The target is a bacterial Smr domain-containing protein.

Target sequence: MSNESYIYTIDTAHPPRHPELVEEALLETWMRVRNHSVLRVIKVIHGHGSSGIGGSTKETVLNWAYQHRGRFKNIIPGEQFSLFDATTQEMIAECGSIHDDDCGNANPGITLLWVH

Starting minibinder sequence: MKTKEEKQKEERAEEFINKAVKKGKGDRKSLERGEIDLEDPEVLKILQDVLEFQILKKSKGKITPEFSLEQVKRAGKDMVKFLKKLAKKKQ

Backbone model:
């Protein structure tokens, strides 16, 4: 079924959570996705810092993703998630068509973690 | 210094511009400045074909992607934004 999405979405920003709870949710999600027969990519909703004031959830997620970067084939910031983006094209070439409304919207409040 | 991604964006935009010129959808200089009519269905078809070919190459023919019109238009807006940024650097 080419219509089935391989992107799993987790919202770590609504409601806000203590960083340790965010990291726990991210690890649990990665464990679910890493060997999943359909899911291959995690879309993390984390929000962003308006006016340059730090978005603590965004910082937590990005730091966690960097610390665990060996667990991913790639990490795609929401600002770069686009058919015009080379990494996004590589993901489509391996995983299939995207059925996600954030593609091309330059959403700074999300990050994609391409697991497998 | 240009990243790999920036170089690839220039190449993808150049592929579109070449085809658009050949199909009479603008002169090269105008297109390089980002003067591209993304409301023109023929322009969107050219862009769709370029994006499809680029992904087919990366997948070695294994994935034939399907795009909605909105996805193609959003990619076009990203390309225009990139071209306008590039044109400002060269003036």

All structures and outcomes described here are computed predictions of the binding interface, not measurements.

## Round 1: Leu51 and Glu66

The binder's Leu51 rests against target Leu83, and its Glu66 backbone hydrogen-bonds to target Ser97. What happens with tyrosine in place of Leu51 and aspartate in place of Glu66?

Result: Predicted affinity decreases, so the starting design remains the parent sequence, the best so far. Tyr51 meets target Phe84 instead of Leu83, and Asp66 hydrogen-bonds to target Ser97 and His99. Losing the leucine pairing may outweigh these gains, though either substitution could be responsible.

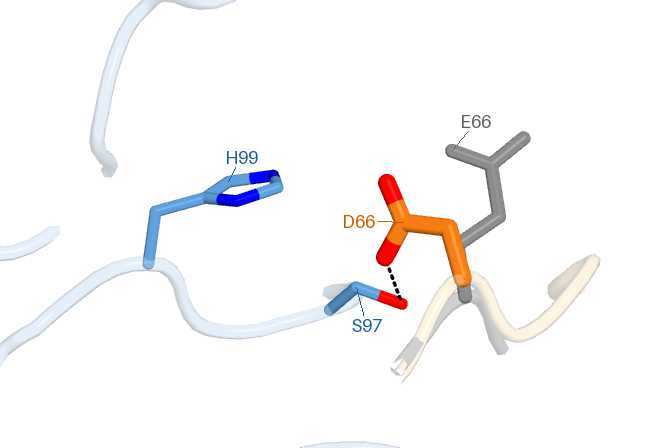
Aspartate in place of binder Glu66 near target Ser97 and His99, with the old side chain gray, the new one orange and target residues blue. Dashes in these pictures mark polar contacts in a single prediction; the description keeps to bonds found in a majority of the models.

## Round 2: Glu5

Binder Glu5 lies near the target's Asp85, another negative charge. How does the shorter aspartate fare in place of Glu5?

Result: The variant ranks lower and is dropped. The like charges remain close, and binder Lys58 loses touch with target Glu90, but the contacts offer no clear explanation.

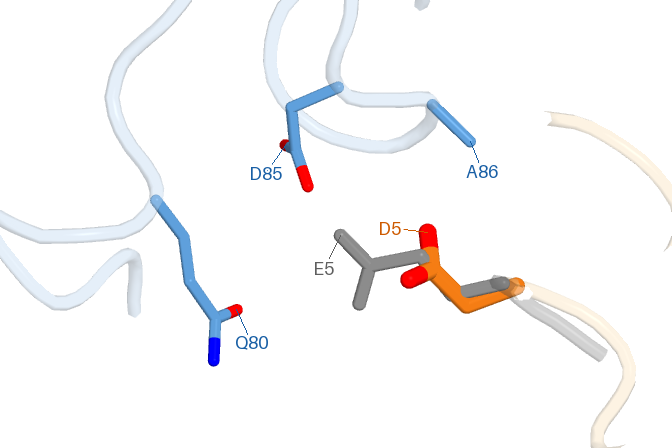
Aspartate in place of binder Glu5, with target Gln80, Asp85 and Ala86.

## Round 3: Pro65 and Met79

Binder Pro65 grazes target Ile92 and Ser97, while binder Met79 lies against target Phe84. What follows from isoleucine in place of Pro65 and arginine in place of Met79?

Result: This is a far poorer predicted binder, with no reliable placement on the target. Losing proline's rigidity could unsettle the binder's loop, and arginine puts charge into a hydrophobic contact.

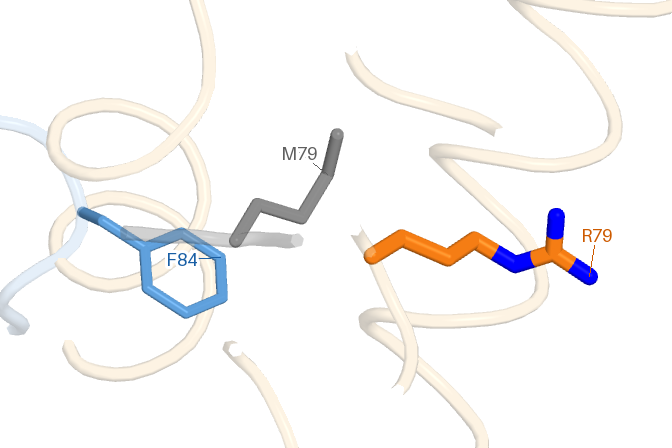
Arginine in place of binder Met79, overlaid on the earlier pose beside target Phe84.

## Round 4: Ala13, Gln54 and Lys58

Binder Ala13 skims target Phe84, binder Gln54 hydrogen-bonds to target Gln89, and binder Lys58 contacts target Gln89 and Glu90. What about leucine in place of Ala13, methionine in place of Gln54 and glutamate in place of Lys58?

Result: Predicted affinity decreases sharply, and the binding arrangement becomes uncertain. Repulsion between Glu58 and target Glu90 is one plausible cause among the three substitutions.

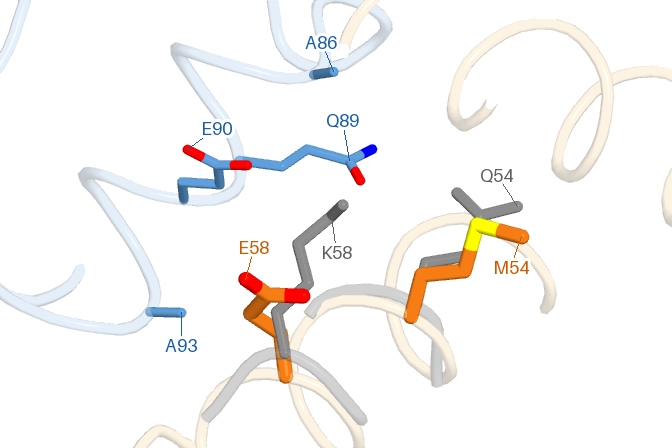
Glutamate in place of binder Lys58 and methionine in place of Gln54, with target Ala86, Gln89, Glu90 and Ala93.

## Round 5: Phe67

Phe67, in a binder loop, leans on target Leu83. What does methionine do in place of Phe67?

Result: The substitution is computed to be favorable and enters the parent sequence. Met67 keeps the Leu83 contact, binder Gln71 now reaches Leu83 too, and binder Lys58 gains a hydrogen bond to target Gln89. A flexible hydrophobic chain probably fits around the leucine more easily than a rigid ring.

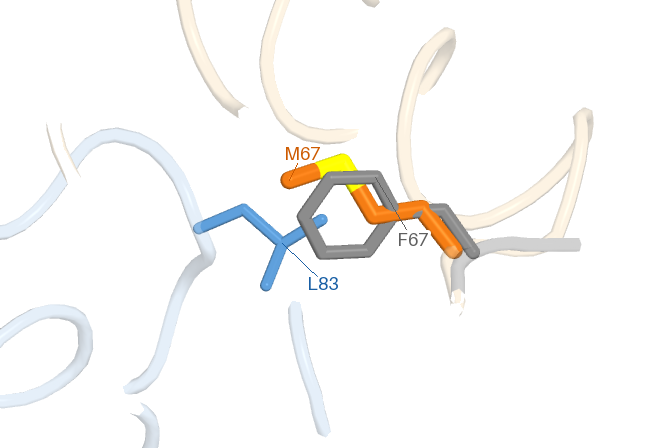
Methionine in place of binder Phe67, beside target Leu83.

## Round 6: Ala13, Ile63 and Glu66

Binder Ala13 skims target Phe84, binder Ile63 contacts target Ala93, and the binder's Glu66 backbone bonds to target Ser97. How do threonine in place of Ala13, leucine in place of Ile63 and glutamine in place of Glu66 compare?

Result: The design ranks lower, and the parent stands. Thr13 meets Phe84, Leu63 spreads across target Ile92, Ala93 and Gly96, and Gln66 keeps the backbone bond. The wider contact leaves the decline unexplained.

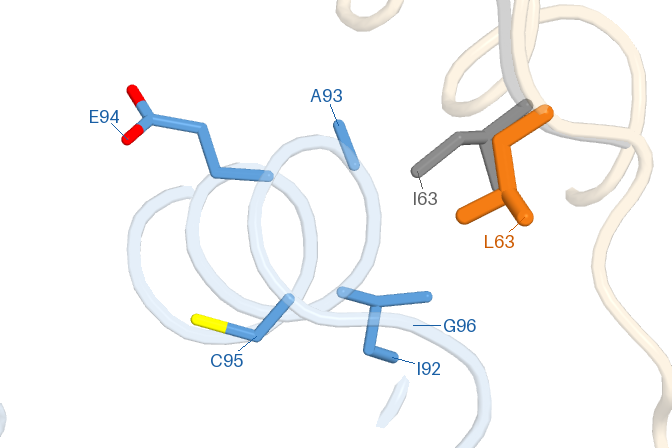
Leucine in place of binder Ile63, with target Ile92, Ala93, Glu94, Cys95 and Gly96.

## Round 7: Lys9, Ala75 and Asp78

Binder Lys9 and Asp78 flank target Phe84, Asp78 also hydrogen-bonds to target Ser82, and binder Ala75 touches target Leu83. What comes of phenylalanine in place of both Lys9 and Ala75, with asparagine in place of Asp78?

Result: The combination is computed to be strongly unfavorable, and no dependable complex emerges. A ring may not fit in alanine's small space, although the other substitutions could contribute.

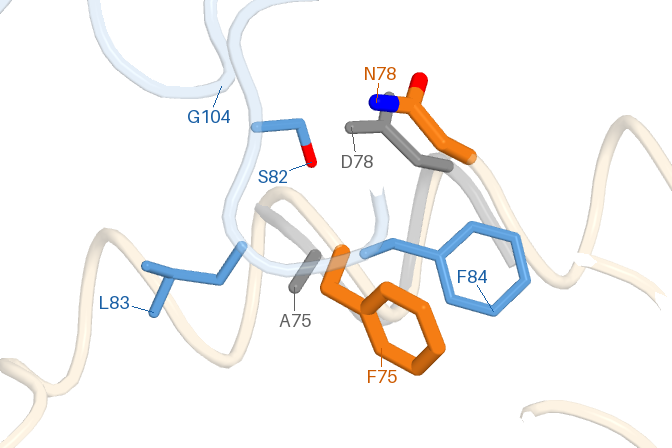
Asparagine in place of binder Asp78 and phenylalanine in place of Ala75, overlaid on the earlier pose with target Ser82, Leu83, Phe84 and Gly104.

## Round 8: Glu66

Binder Glu66 holds target Ser97 through its backbone. What is the effect of phenylalanine in place of Glu66?

Result: The variant is a poorer predicted binder and is set aside. Phe66 keeps that bond and rests on target His99, while binder Lys58 loses its hydrogen bond to target Gln89. Perhaps glutamate's length and charge together suit this loop, since the aspartate and glutamine variants also rank lower.

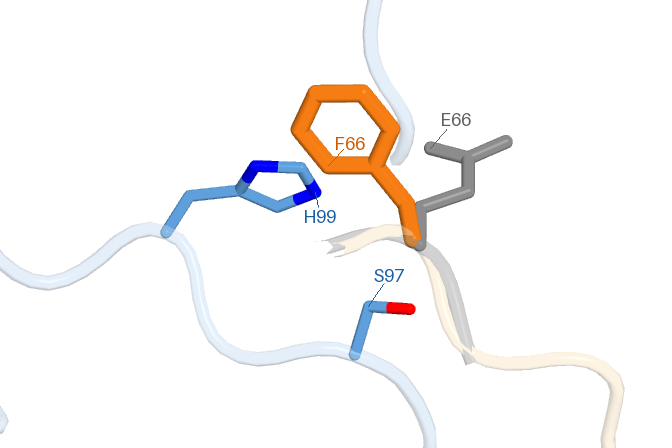
Phenylalanine in place of binder Glu66, with target Ser97 and His99.

## Round 9: Lys9, Ala13 and Gln54

Binder Lys9 and, more faintly, Ala13 touch target Phe84, and binder Gln54 bonds to target Gln89. What happens with aspartate in place of Lys9, serine in place of Ala13 and valine in place of Gln54?

Result: The design ranks far lower. The Phe84 contacts persist and binder Lys58 gains a salt bridge to target Glu90, but both Val54 and Lys58 lack the earlier hydrogen bonds to Gln89. Asp9 may also be unwelcome near an already acidic target surface.

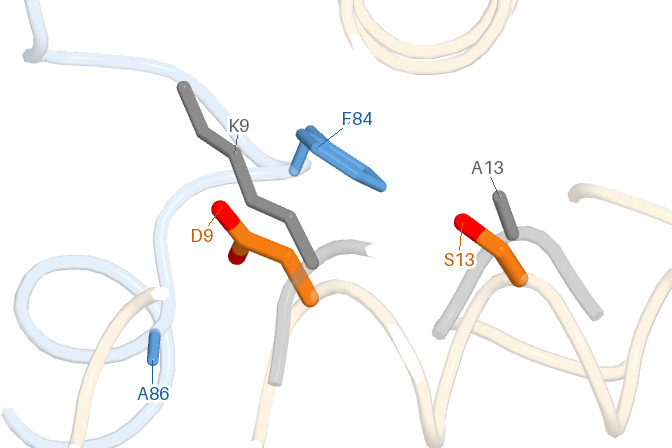
Aspartate in place of binder Lys9 and serine in place of Ala13, with target Phe84 and Ala86.

## Round 10: Gln71

Binder Gln71 lies against target Leu83 and hydrogen-bonds to the backbone of target Ile98. How does isoleucine perform in place of Gln71?

Result: Predicted affinity decreases steeply, and the binder finds no convincing position. Isoleucine's side chain cannot hydrogen-bond, which suggests that glutamine's link to the target backbone is an important anchor.

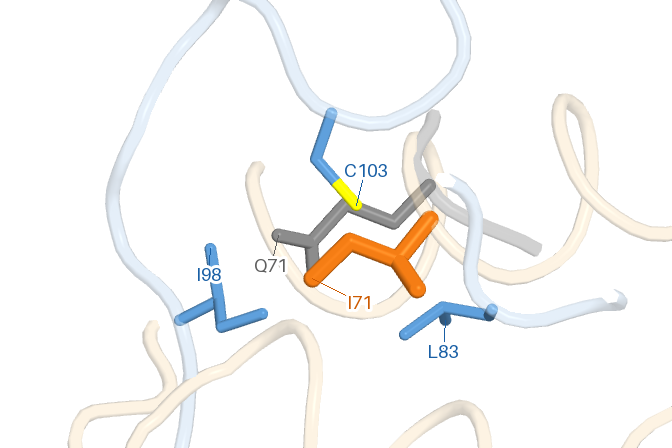
Isoleucine in place of binder Gln71, overlaid on the earlier pose with target Leu83, Ile98 and Cys103.

## Round 11: Gln54 and Ile63

Binder Gln54 bonds to target Gln89, and binder Ile63 sits against target Ala93. What follows from alanine in place of Gln54 and valine in place of Ile63?

Result: Predicted affinity increases, and both substitutions are carried forward. Val63 keeps the Ala93 contact, while Ala54 only brushes Gln89. Binder Glu5 and Gln8 gain contact with target Ala86, as binder Arg12 and Lys58 lose hydrogen bonds. The smaller side chains may let the binder settle differently, but neither can be credited alone.

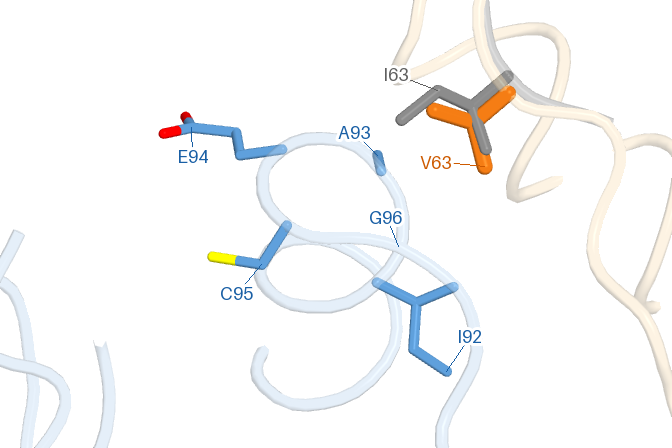
Valine in place of binder Ile63, with target Ile92, Ala93, Glu94, Cys95 and Gly96.

## Round 12: Glu5, Asp27 and Asp78

Binder Glu5 now hydrogen-bonds to target Ala86 and Thr87, binder Asp27 has no lasting target contact, and binder Asp78 engages target Ser82 and Phe84. What about aspartate in place of Glu5, serine in place of Asp27 and glutamate in place of Asp78?

Result: Predicted affinity is essentially unchanged, and the parent is retained. Asp5 loses Thr87, Ser27 stays clear of the target, and Glu78 keeps Phe84 but not Ser82. The lost hydrogen bonds appear dispensable here.

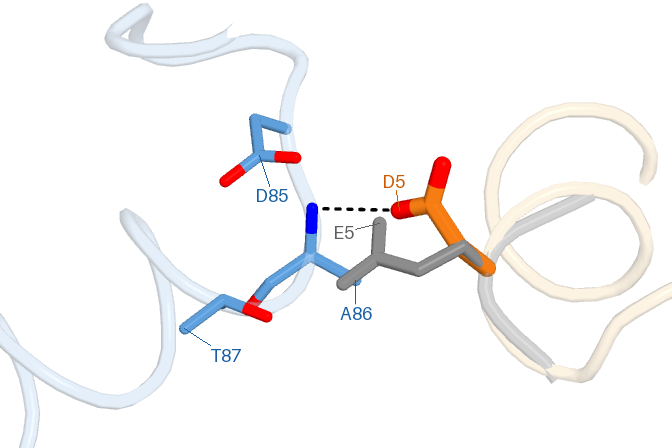
Aspartate in place of binder Glu5, with target Asp85, Ala86 and Thr87.

## Round 13: Ser59 and Ala75

Binder Ser59 contacts target Ala93, and binder Ala75 contacts target Leu83. What does lysine do in place of both Ser59 and Ala75?

Result: The variant is a much poorer predicted binder, without a trustworthy docked structure. Long, charged side chains probably crowd one or both of these close hydrophobic contacts.

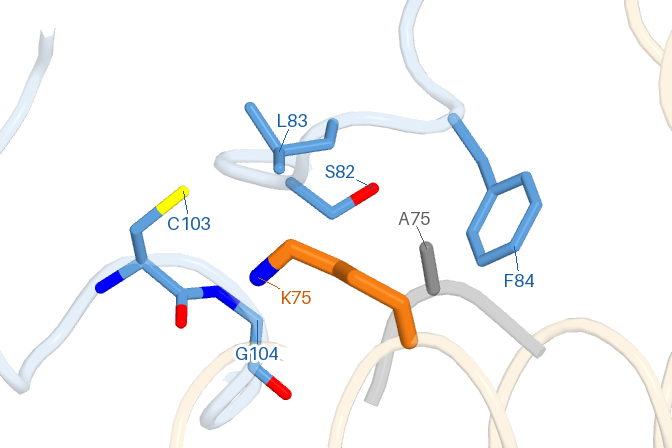
Lysine in place of binder Ala75, with target Ser82, Leu83, Phe84, Cys103 and Gly104.

## Round 14: Pro65

Binder Pro65 makes only glancing contact with target Ile92 and Ser97. How does tyrosine fare in place of Pro65?

Result: The substitution is computed to be highly unfavorable. Tyr65 reaches target Leu83, Ile92 and Ser97 and hydrogen-bonds to the Ile98 backbone. However, binder Leu51, Ile55 and Glu66 lose their respective contacts with Leu83, Ala93 and Ser97. Replacing proline with a larger residue likely reshapes the loop and displaces its neighbors.

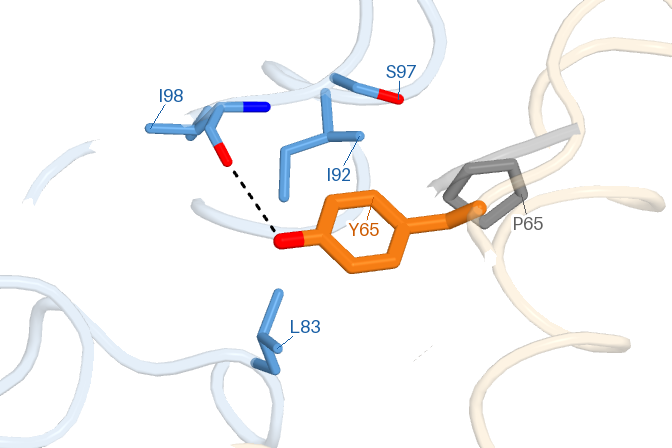
Tyrosine in place of binder Pro65, with target Leu83, Ile92, Ser97 and Ile98.

## Round 15: Met79 and Phe82

The binder's Met79 and Phe82 both press against target Phe84. What is the effect of serine in place of Met79 and leucine in place of Phe82?

Result: The design ranks much lower, and its placement is unresolved. Both side chains shrink, presumably stripping hydrophobic cover from the target's ring.

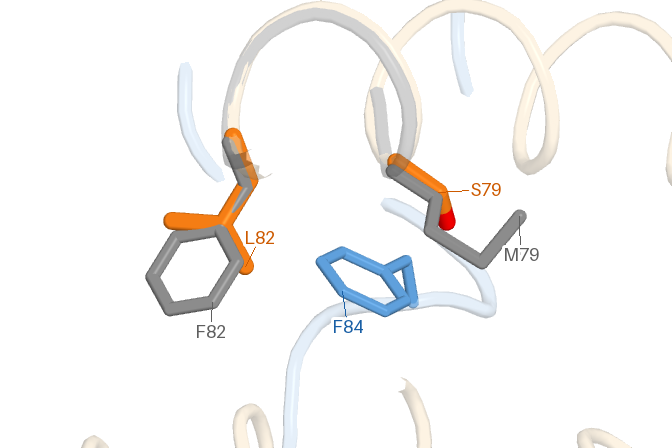
Serine in place of binder Met79 and leucine in place of Phe82, overlaid on the earlier pose beside target Phe84.

## Round 16: Glu5, Val63 and Ala75

Binder Glu5 bonds to target Ala86 and Thr87, while binder Val63 and Ala75 touch target Ala93 and Leu83, respectively. What comes of arginine in place of Glu5 and leucine in place of both Val63 and Ala75?

Result: Predicted affinity decreases greatly, with no credible binding arrangement. Every variant that enlarges Ala75 shares this outcome, suggesting limited room there, though each carries other substitutions.

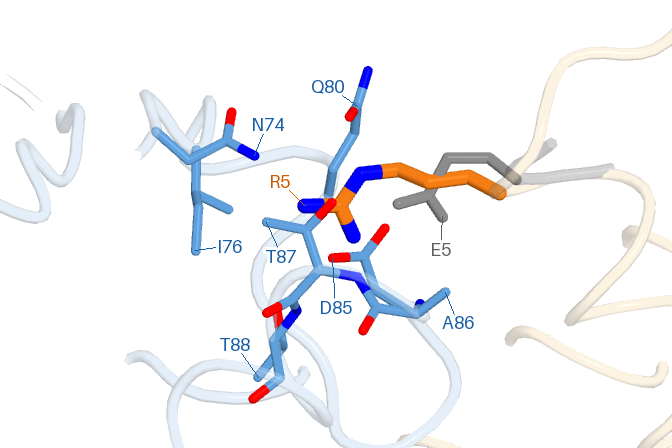
Arginine in place of binder Glu5, overlaid on the earlier pose with target Asn74, Ile76, Gln80, Asp85, Ala86, Thr87 and Thr88.

## Round 17: Glu5

Binder Glu5 bonds to target Ala86 and Thr87, close to Asp85. How does aspartate in place of Glu5 compare in the current parent sequence?

Result: The two rank about level, so Glu5 stays. Asp5 keeps the Ala86 backbone bond and loses Thr87. The same substitution ranks lower in round 2, so its effect seems to depend on the surrounding sequence.

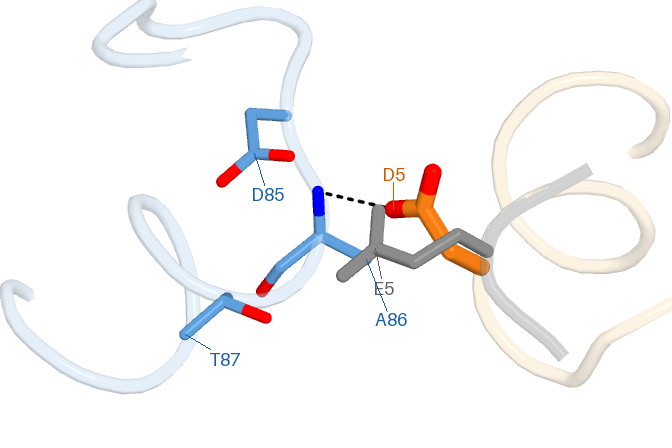
Aspartate in place of binder Glu5, near target Asp85, Ala86 and Thr87.

## Round 18: Glu5 and Asp78

Binder Glu5 engages target Ala86 and Thr87, and binder Asp78 engages target Ser82 and Phe84. What happens with aspartate in place of Glu5 and glutamate in place of Asp78?

Result: The pair is computed to be roughly neutral and is not kept. The Thr87 and Ser82 bonds disappear while the Phe84 contact survives. Comparison with rounds 12 and 17 suggests that Ser27 and Glu78 each matter little.

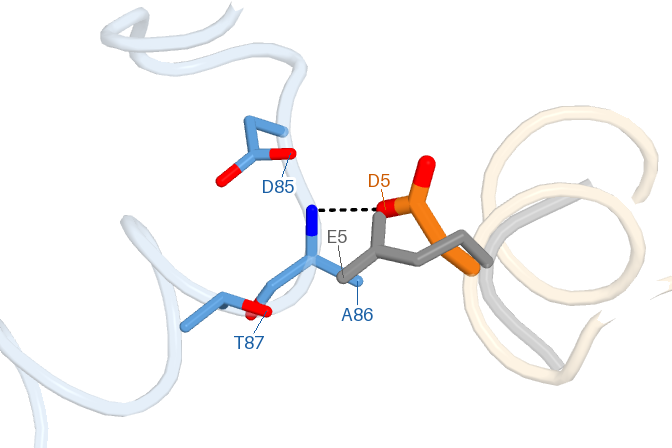
Aspartate in place of binder Glu5, alongside target Asp85, Ala86 and Thr87.

## Round 19: Asp27, Phe53 and Asp78

Binder Asp27 and Phe53 make no sustained target contact, while binder Asp78 meets target Ser82 and Phe84. What follows from serine in place of Asp27, lysine in place of Phe53 and glutamate in place of Asp78?

Result: This is a better predicted binder, and it becomes the parent sequence. Ser27 and Lys53 stay off the target, Glu78 retains only Phe84, and binder Ala75 now touches Phe84 too. Round 12 makes Lys53 the likeliest contributor, perhaps through added positive charge, but it is never tested alone.

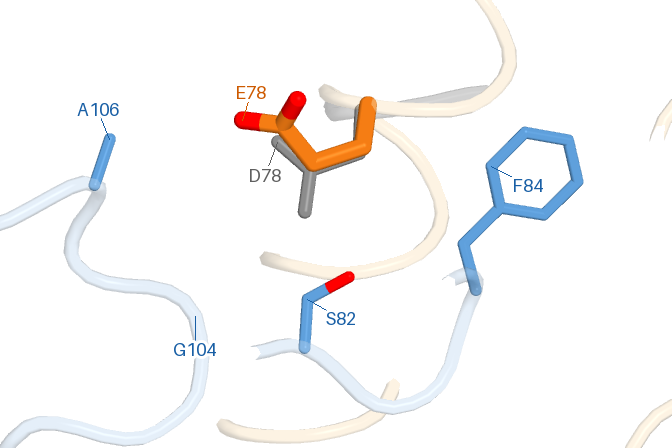
Glutamate in place of binder Asp78, with target Ser82, Phe84, Gly104 and Ala106.

## What the predictions favor

The best design overall ranks far higher than the start and has a confidently predicted interface. It carries Ser27, Lys53, Ala54, Val63, Met67 and Glu78.

Final sequence: MKTKEEKQKEERAEEFINKAVKKGKGSRKSLERGEIDLEDPEVLKILQDVLEKAILKKSKGKVTPEMSLEQVKRAGKEMVKFLKKLAKKKQ

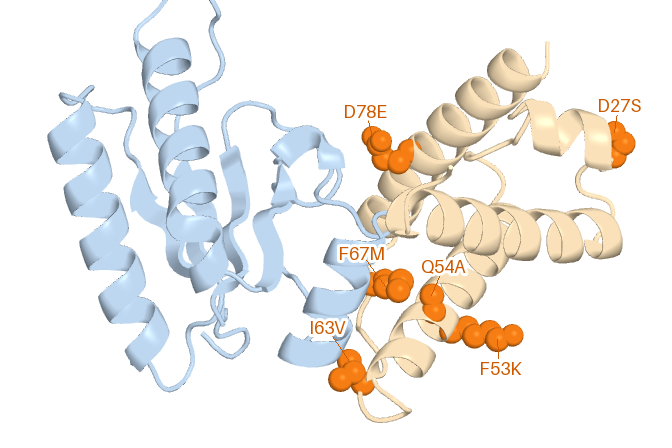
The final complex, with the target pale blue, the binder pale orange and side chains that differ from the start as orange spheres.

The predictions favor close, largely hydrophobic cover for the target's Leu83 and Phe84. Binder Leu51, a flexible Met67 and a small Ala75 surround the leucine, while the large Met79 and Phe82, joined by Lys9 and Glu78, enclose the ring. Along the target helix bearing Gln89, Ile92 and Ala93, they favor binder Ile55 with compact neighbors at 54, 59 and 63.

Polar side chains secure the edges. Binder Gln71 bonds to the target's Ile98 backbone, and Glu66 to Ser97 through its own backbone. Binder Arg74, never varied, bonds to target Asp101, Cys103 and Asn105. Binder Lys4 and Lys58 form salt bridges with target Glu90, and position 5 accepts an acidic residue despite nearby target Asp85.

The clearest substitutions to avoid in the binder are those that remove Gln71's hydrogen bond or replace Pro65 or Glu66. Combined substitutions also caution against bulk at 75, smaller or charged residues at 79, and negative charge at 9 or 58. Extra contacts alone do not raise predicted affinity, particularly when they displace existing ones.